Our target is a zinc finger CGNR domain-containing protein from Actinomycetes.

Here is its sequence: MDFSPYGGVGARLAAELANATPERLDAVVDAHYPAHELTHAEVWQLARWAQRLREVFTGPDRVELVNALLAESACRPYISCHDGKPPHLHYAQETDDLVTRIRGFTAAGLAHVVCEDAGRLGACGRAGCAEVFVDTSRNGLRRFCTTRCANRVYVAAYRARSGE

And here is the starting minibinder: QDDNEILDNDSRLKIIVLAQFVLHQLSKLEEKDPKKDEAKAIKESKAALKKLIADIEALPEFTGKDYKEAKSKIEAIAASFPGINPAQLKDN

A model of the two together, with the target as the first chain:
Amino acid sequence: MDFSPYGGVGARLAAELANATPERLDAVVDAHYPAHELTHAEVWQLARWAQRLREVFTGPDRVELVNALLAESACRPYISCHDGKPPHLHYAQETDDLVTRIRGFTAAGLAHVVCEDAGRLGACGRAGCAEVFVDTSRNGLRRFCTTRCANRVYVAAYRARSGE
Amino acid sequence: QDDNEILDNDSRLKIIVLAQFVLHQLSKLEEKDPKKDEAKAIKESKAALKKLIADIEALPEFTGKDYKEAKSKIEAIAASFPGINPAQLKDN
């Protein structure tokens, strides 16, 4: 969502990568970059990056964590004004390798969210669910990765009160 | 000797990721409606990779020998399919 004030495509990709198990990361990356012939080495590097992305959603110290990601990615954002497109931000050179491009893009996306409202980076409130998300809701009060997870918690809480 | 070295969890995960990578390449080949003989080989190879992943996850210790044997099996499976580019499996 390039027009969302709360993270755009870069932050959403960061959440998707963080949610991918290392064993399935190749499928997630291939879906986003289908023209690129993905290598195992690239998938492994991104698996290590995804673990760090996940820490931003789940832990405290989000500013410090994202600053470390920005520094390591060597992100250099610039405005692209290519013919036929309105001006838009780029976070790595078009000639950079895929891993460099993803690292810069995701770090910058998370940086935008932290600067706007760091509370929008969330982890699912259901015990046993490891999903993380960017909260793009109007009120910023999303607590669960899906309505299904929310309903499971609310039904369990209702049953516990009723069995008291 | 490298064979007897007890490797860390990152090394175990790296070989599992390699197995999953080849499994994904086989799924892409399967989507192309291969001929009966190749389709059967793909299904058998996917099953072998899934078993290998489970076996690796179950090992109490992950040694250099385990790594080499698993890598050799994964590479042999990939090499049996012309549609999988062996350059995609190389480490840095």

Every structure and every effect on binding described here is a computer prediction, and none has been measured.

We begin with Q88H, in a binder loop. Gln88 rests against the target's Glu37 and hydrogen-bonds to the backbone of Leu38 and His40. What Q88H produces is tighter predicted binding, and this design becomes the incumbent, our best so far. Histidine gives up the Leu38 bond, keeps the backbone-to-backbone bond with His40, and lies against both Glu37 and Thr39. Its flat ring may cover this target loop better.

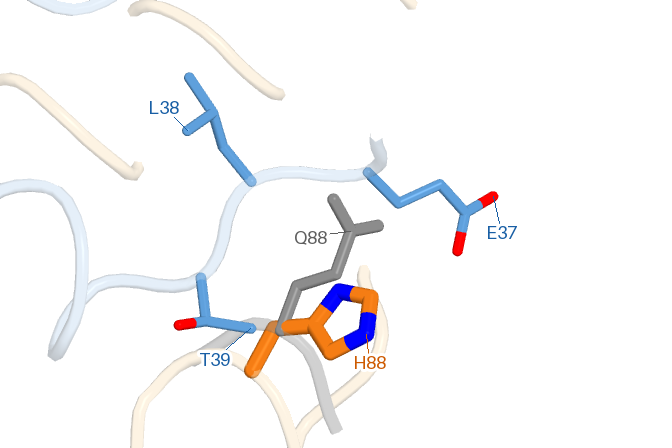
Q88H beside the target's Glu37, Leu38 and Thr39, with the old side chain in gray, the new one in orange and target residues in blue. Only one of the repeated predictions is pictured each time, with dashes for its possible hydrogen bonds; the text follows the consensus of the predictions, so the two can differ.

Next is Q20L, in the binder's first helix, where Gln20 leans on the target's Glu23. Introduced into the binder, it gives a predicted affinity that is badly compromised, so glutamine stays. Leucine touches target Pro22 and Glu23, while binder Ile16 loses Pro22. A purely hydrocarbon side chain is probably a poor neighbor for that acid.

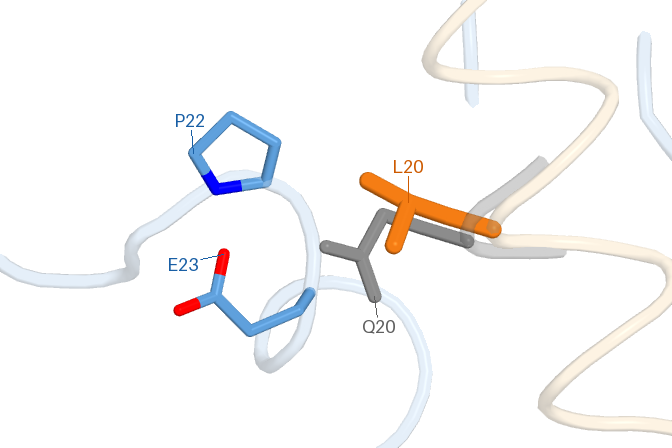
Q20L with the target's Pro22 and Glu23.

Now take K36G and D91F together. Lys36, in the binder's second helix, has no lasting contact with the target, and Asp91, in a loop, only grazes target His40. Here is the call for the pair: predicted binding is sharply down, and neither is kept. Phe91 settles against His40, and Gly36 finds no partner. Glycine could weaken the helix, or phenylalanine could disturb the loop, but we cannot separate the two.

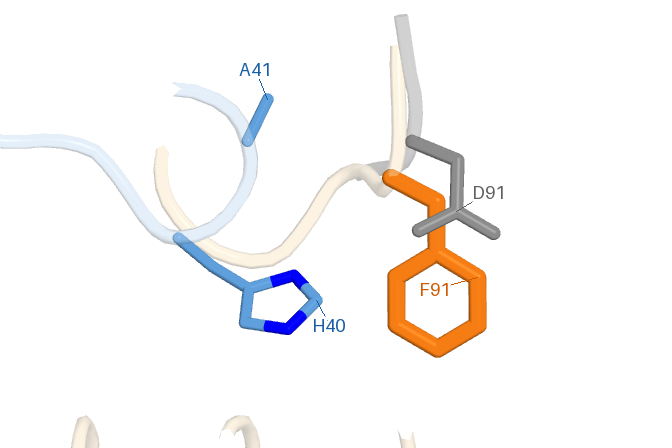
D91F near the target's His40 and Ala41.

F21D changes a first-helix ring that nestles among the target's Leu38, Thr39, His40 and Val43. What it produces is far weaker modelled binding, and the incumbent stands. The variant cannot be placed reliably on the target, so we have no new contacts to read. Presumably a short, charged side chain cannot fill the space the ring leaves.

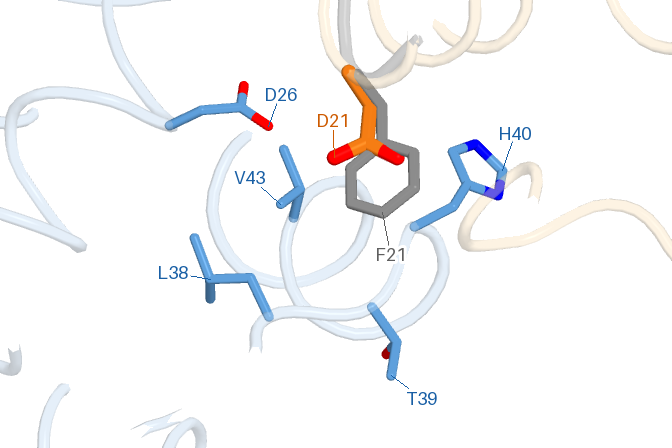
F21D laid onto the incumbent's pose, with target Asp26, Leu38, Thr39, His40 and Val43.

S11T and H24G both fall in the binder's first helix. Ser11 has no regular partner, while His24 touches the target's Asp26 and Ala27 and hydrogen-bonds to Asp30. Together they give an improved computed affinity, and both join the incumbent. Thr11 stays out of contact, and Gly24 just brushes target Glu23. The binder's Val17 gains Pro22 as Ile16 loses it, Phe21 leaves Leu38, and Lys28 moves its salt bridge from Asp30 to Asp26. Removing bulk may let the helix resettle, though neither mutation can be credited alone.

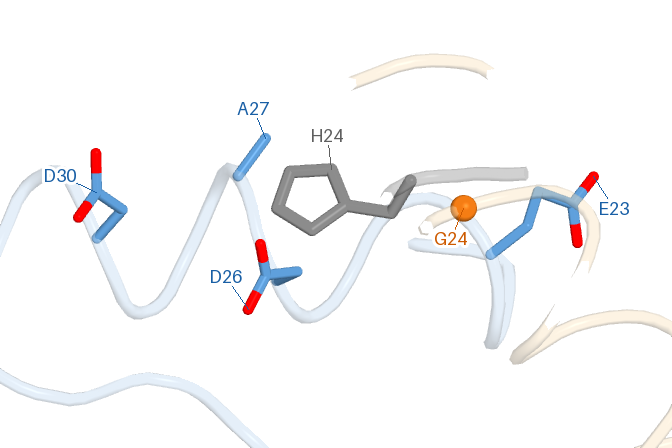
H24G with the target's Glu23, Asp26, Ala27 and Asp30.

L13A trims a first-helix leucine that sits against the target's Trp44. The call here is that predicted binding is flat, so we keep leucine. Alanine still reaches Trp44, which suggests that this contact does not need a long side chain.

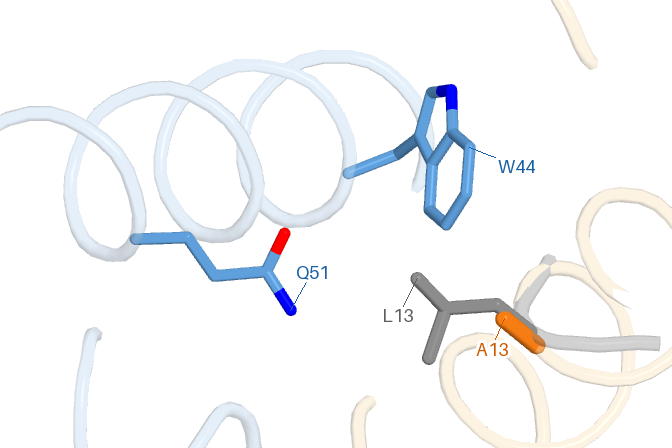
L13A near the target's Trp44 and Gln51.

The next design combines Q20N and F21W. Binder Gln20 now touches the target's Pro22 and hydrogen-bonds to Glu23, while Phe21 covers Thr39, His40 and Val43. What the pair produces is much weaker predicted binding, and both are dropped. Asn20 keeps its neighbors but loses the hydrogen bond. Trp21 holds the ring's contacts and adds a bond to the Leu38 backbone. Elsewhere, binder His88 gains target Glu37 and Val17 loses Pro22. Asparagine may be too short, tryptophan too bulky, or both.

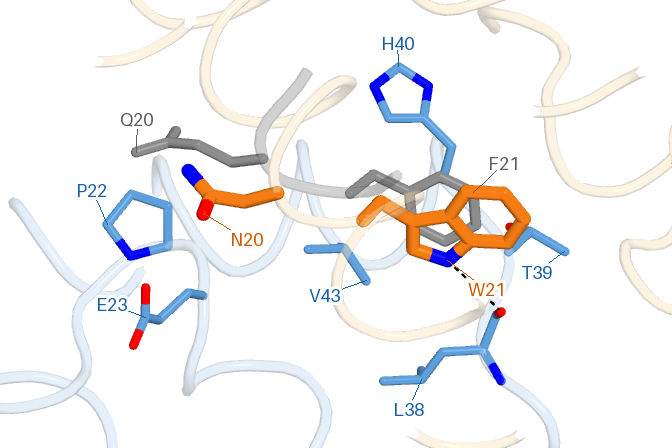
Q20N and F21W with target Pro22, Glu23, Leu38, Thr39, His40 and Val43.

Further along that helix, K28H replaces the lysine that forms a salt bridge with the target's Asp26. Introduced into the binder, it leaves the expected affinity severely compromised, and lysine stays. No dependable bound arrangement emerges. Histidine is shorter and mostly uncharged, so a lost attraction to the target's acids is a plausible cause.

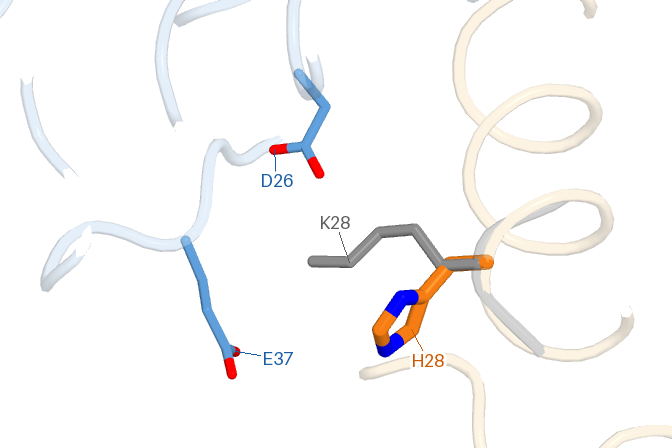
K28H laid onto the incumbent's pose, with target Asp26 and Glu37.

One turn back is Q25K, where the binder's glutamine only skims the target's Leu38. Here is the call: predicted binding is up, and this is our new incumbent. Lys25 lies against target Asp26, forms a salt bridge with it, and hydrogen-bonds to the Leu38 backbone. Meanwhile, binder Lys28 switches its bridge back to Asp30. Each aspartate now has a lysine of its own, which probably explains the gain.

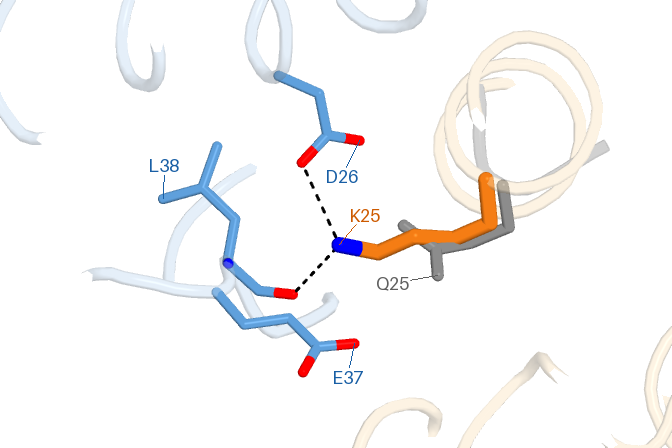
Q25K with the target's Asp26, Glu37 and Leu38.

F21H returns us to the binder ring that lies over target Thr39, His40 and Val43. What this mutation produces is weaker computed binding, so phenylalanine remains. His21 hydrogen-bonds to Asp26 and the Leu38 backbone and keeps Thr39 and Val43, but lets go of His40, which binder Val17 picks up. The binder's Gln20 loses its hydrogen bond, and Lys25 and Lys28 sit less snugly on Asp26. The new polar bonds apparently do not repay what the smaller ring gives up.

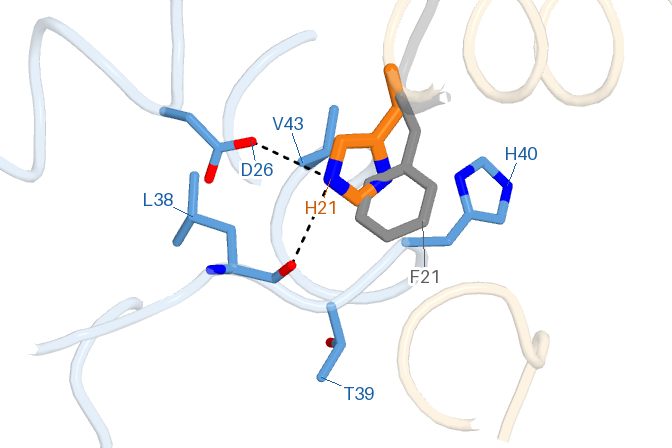
F21H among the target's Asp26, Leu38, Thr39, His40 and Val43.

Back in the binder's loop, D91H replaces an aspartate that by now hydrogen-bonds to target His40. It gives a modelled affinity that is essentially conserved, and the incumbent stays. His91 spreads over the target's His40, Ala41 and Trp44, so broader contact seems a roughly even trade for the hydrogen bond.

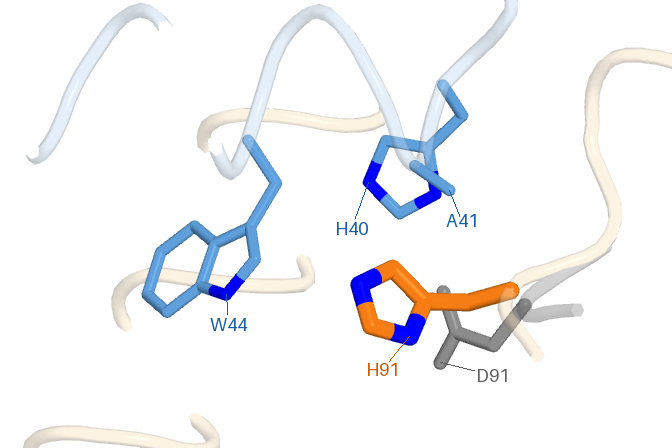
D91H with the target's His40, Ala41 and Trp44.

Now consider L18Y with L23H, in the first helix. Leu18 rests on the target's His40, and Leu23 hardly reaches its Glu23. The call for this design is that predicted binding is about level, and neither mutation is carried forward. Tyr18 keeps His40, and His23 meets Glu23. Binder Lys50 also gains a salt bridge to Glu23, and Leu89 a backbone hydrogen bond to His40. The contacts do not explain why these additions bring no benefit.

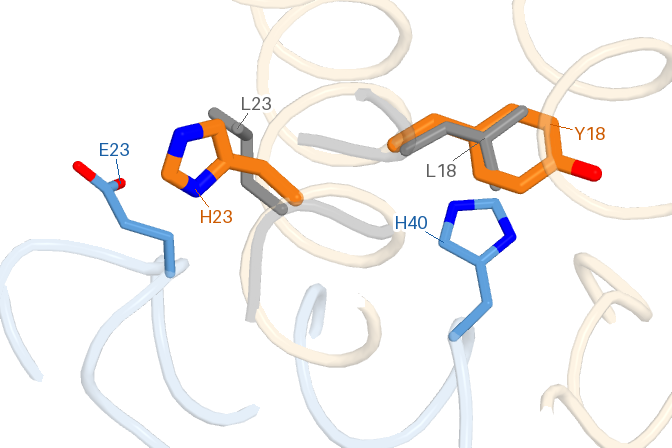
L18Y and L23H with the target's Glu23 and His40.

F21Y adds a hydroxyl to the binder ring facing target Thr39, His40 and Val43. What it produces is practically unaltered predicted binding, so we stay with phenylalanine. Tyrosine keeps those contacts, touches Leu38 and bonds to its backbone, while binder Leu89 gains a backbone hydrogen bond to His40. The six-membered ring common to both residues probably does most of the work.

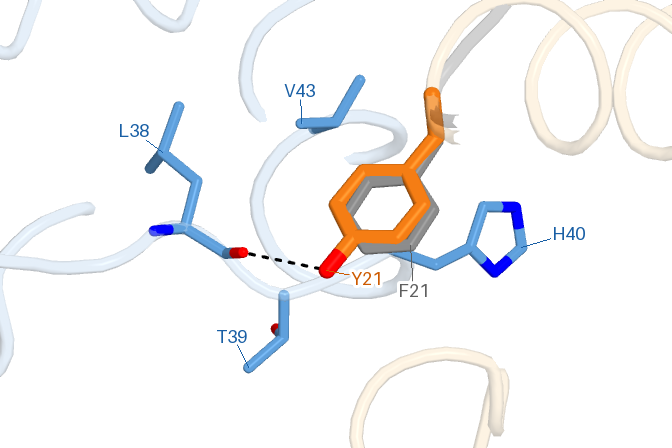
F21Y among the target's Leu38, Thr39, His40 and Val43.

K14E reverses the charge of a first-helix lysine lying along the target's His40 and Trp44. Introduced into the binder, it leaves the computed affinity about the same, and the incumbent holds. Glu14 keeps Trp44 but loses His40. This position seems to contribute more through the carbon stem of its side chain than through its charge.

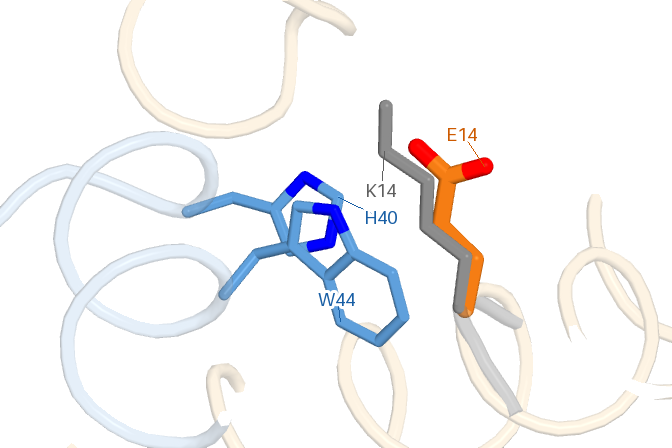
K14E beside the target's His40 and Trp44.

F21I puts a branched side chain where the binder's ring meets target Thr39, His40 and Val43. Here is the call: predicted binding is steeply down, and the mutation is set aside. Isoleucine keeps His40 and Val43 but misses Thr39. Binder Lys25 abandons Asp26 and Leu38 for a salt bridge with target Glu37, and Lys14 gains a backbone hydrogen bond to His40. Hydrophobicity alone appears insufficient, and the ring's shape may also help hold Lys25 in place.

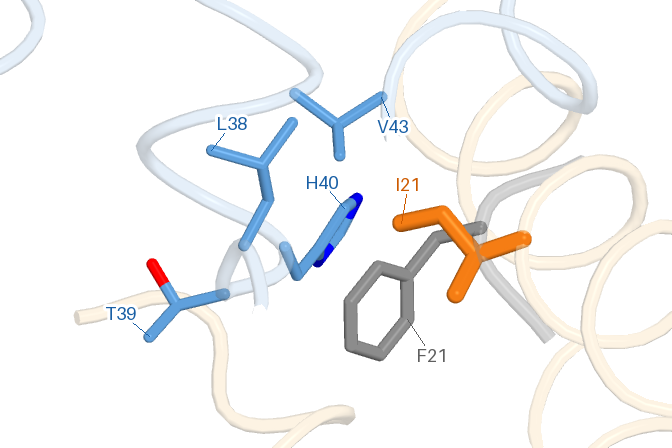
F21I among the target's Leu38, Thr39, His40 and Val43.

The best design overall therefore carries S11T, H24G, Q25K and Q88H. It is predicted to bind far better than the starting design, and its interface is modelled with confidence.

Here is its sequence: QDDNEILDNDTRLKIIVLAQFVLGKLSKLEEKDPKKDEAKAIKESKAALKKLIADIEALPEFTGKDYKEAKSKIEAIAASFPGINPAHLKDN

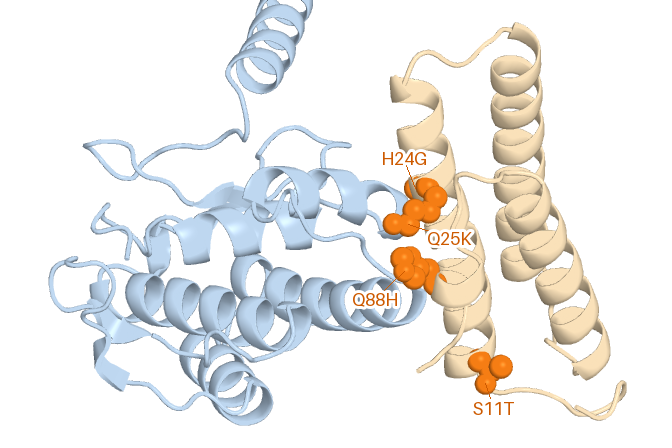
The whole final complex, with the target in pale blue, the binder in pale orange and the side chains changed from the start as orange spheres.

So what does this target want? The predictions favor a helix with a six-membered aromatic ring at binder position 21, phenylalanine or tyrosine, over the target's Thr39, His40 and Val43. They favor lysines at 25 and 28 to meet target Asp26 and Asp30, and glutamine at 20 to reach Glu23. From the binder's loop, they prefer histidine to glutamine at 88, against target Glu37 and Thr39. Glycine at 24 is favored too, though we see it only alongside threonine at 11.

Around that core, the binder's Leu13, Lys14, Val17 and Leu18 cover a patch formed by target Pro22, His40, Val43 and Trp44, while binder Asp10 pairs with Arg48 and Asp91 bonds to His40. Positions 13, 14, 18, 23 and 91 each accept some change. The predictions argue against aspartate, histidine or isoleucine at 21, leucine at 20 and histidine at 28, and against the pairs Q20N with F21W and K36G with D91F. Above all, they favor keeping the ring seated and the lysines paired over simply adding contacts.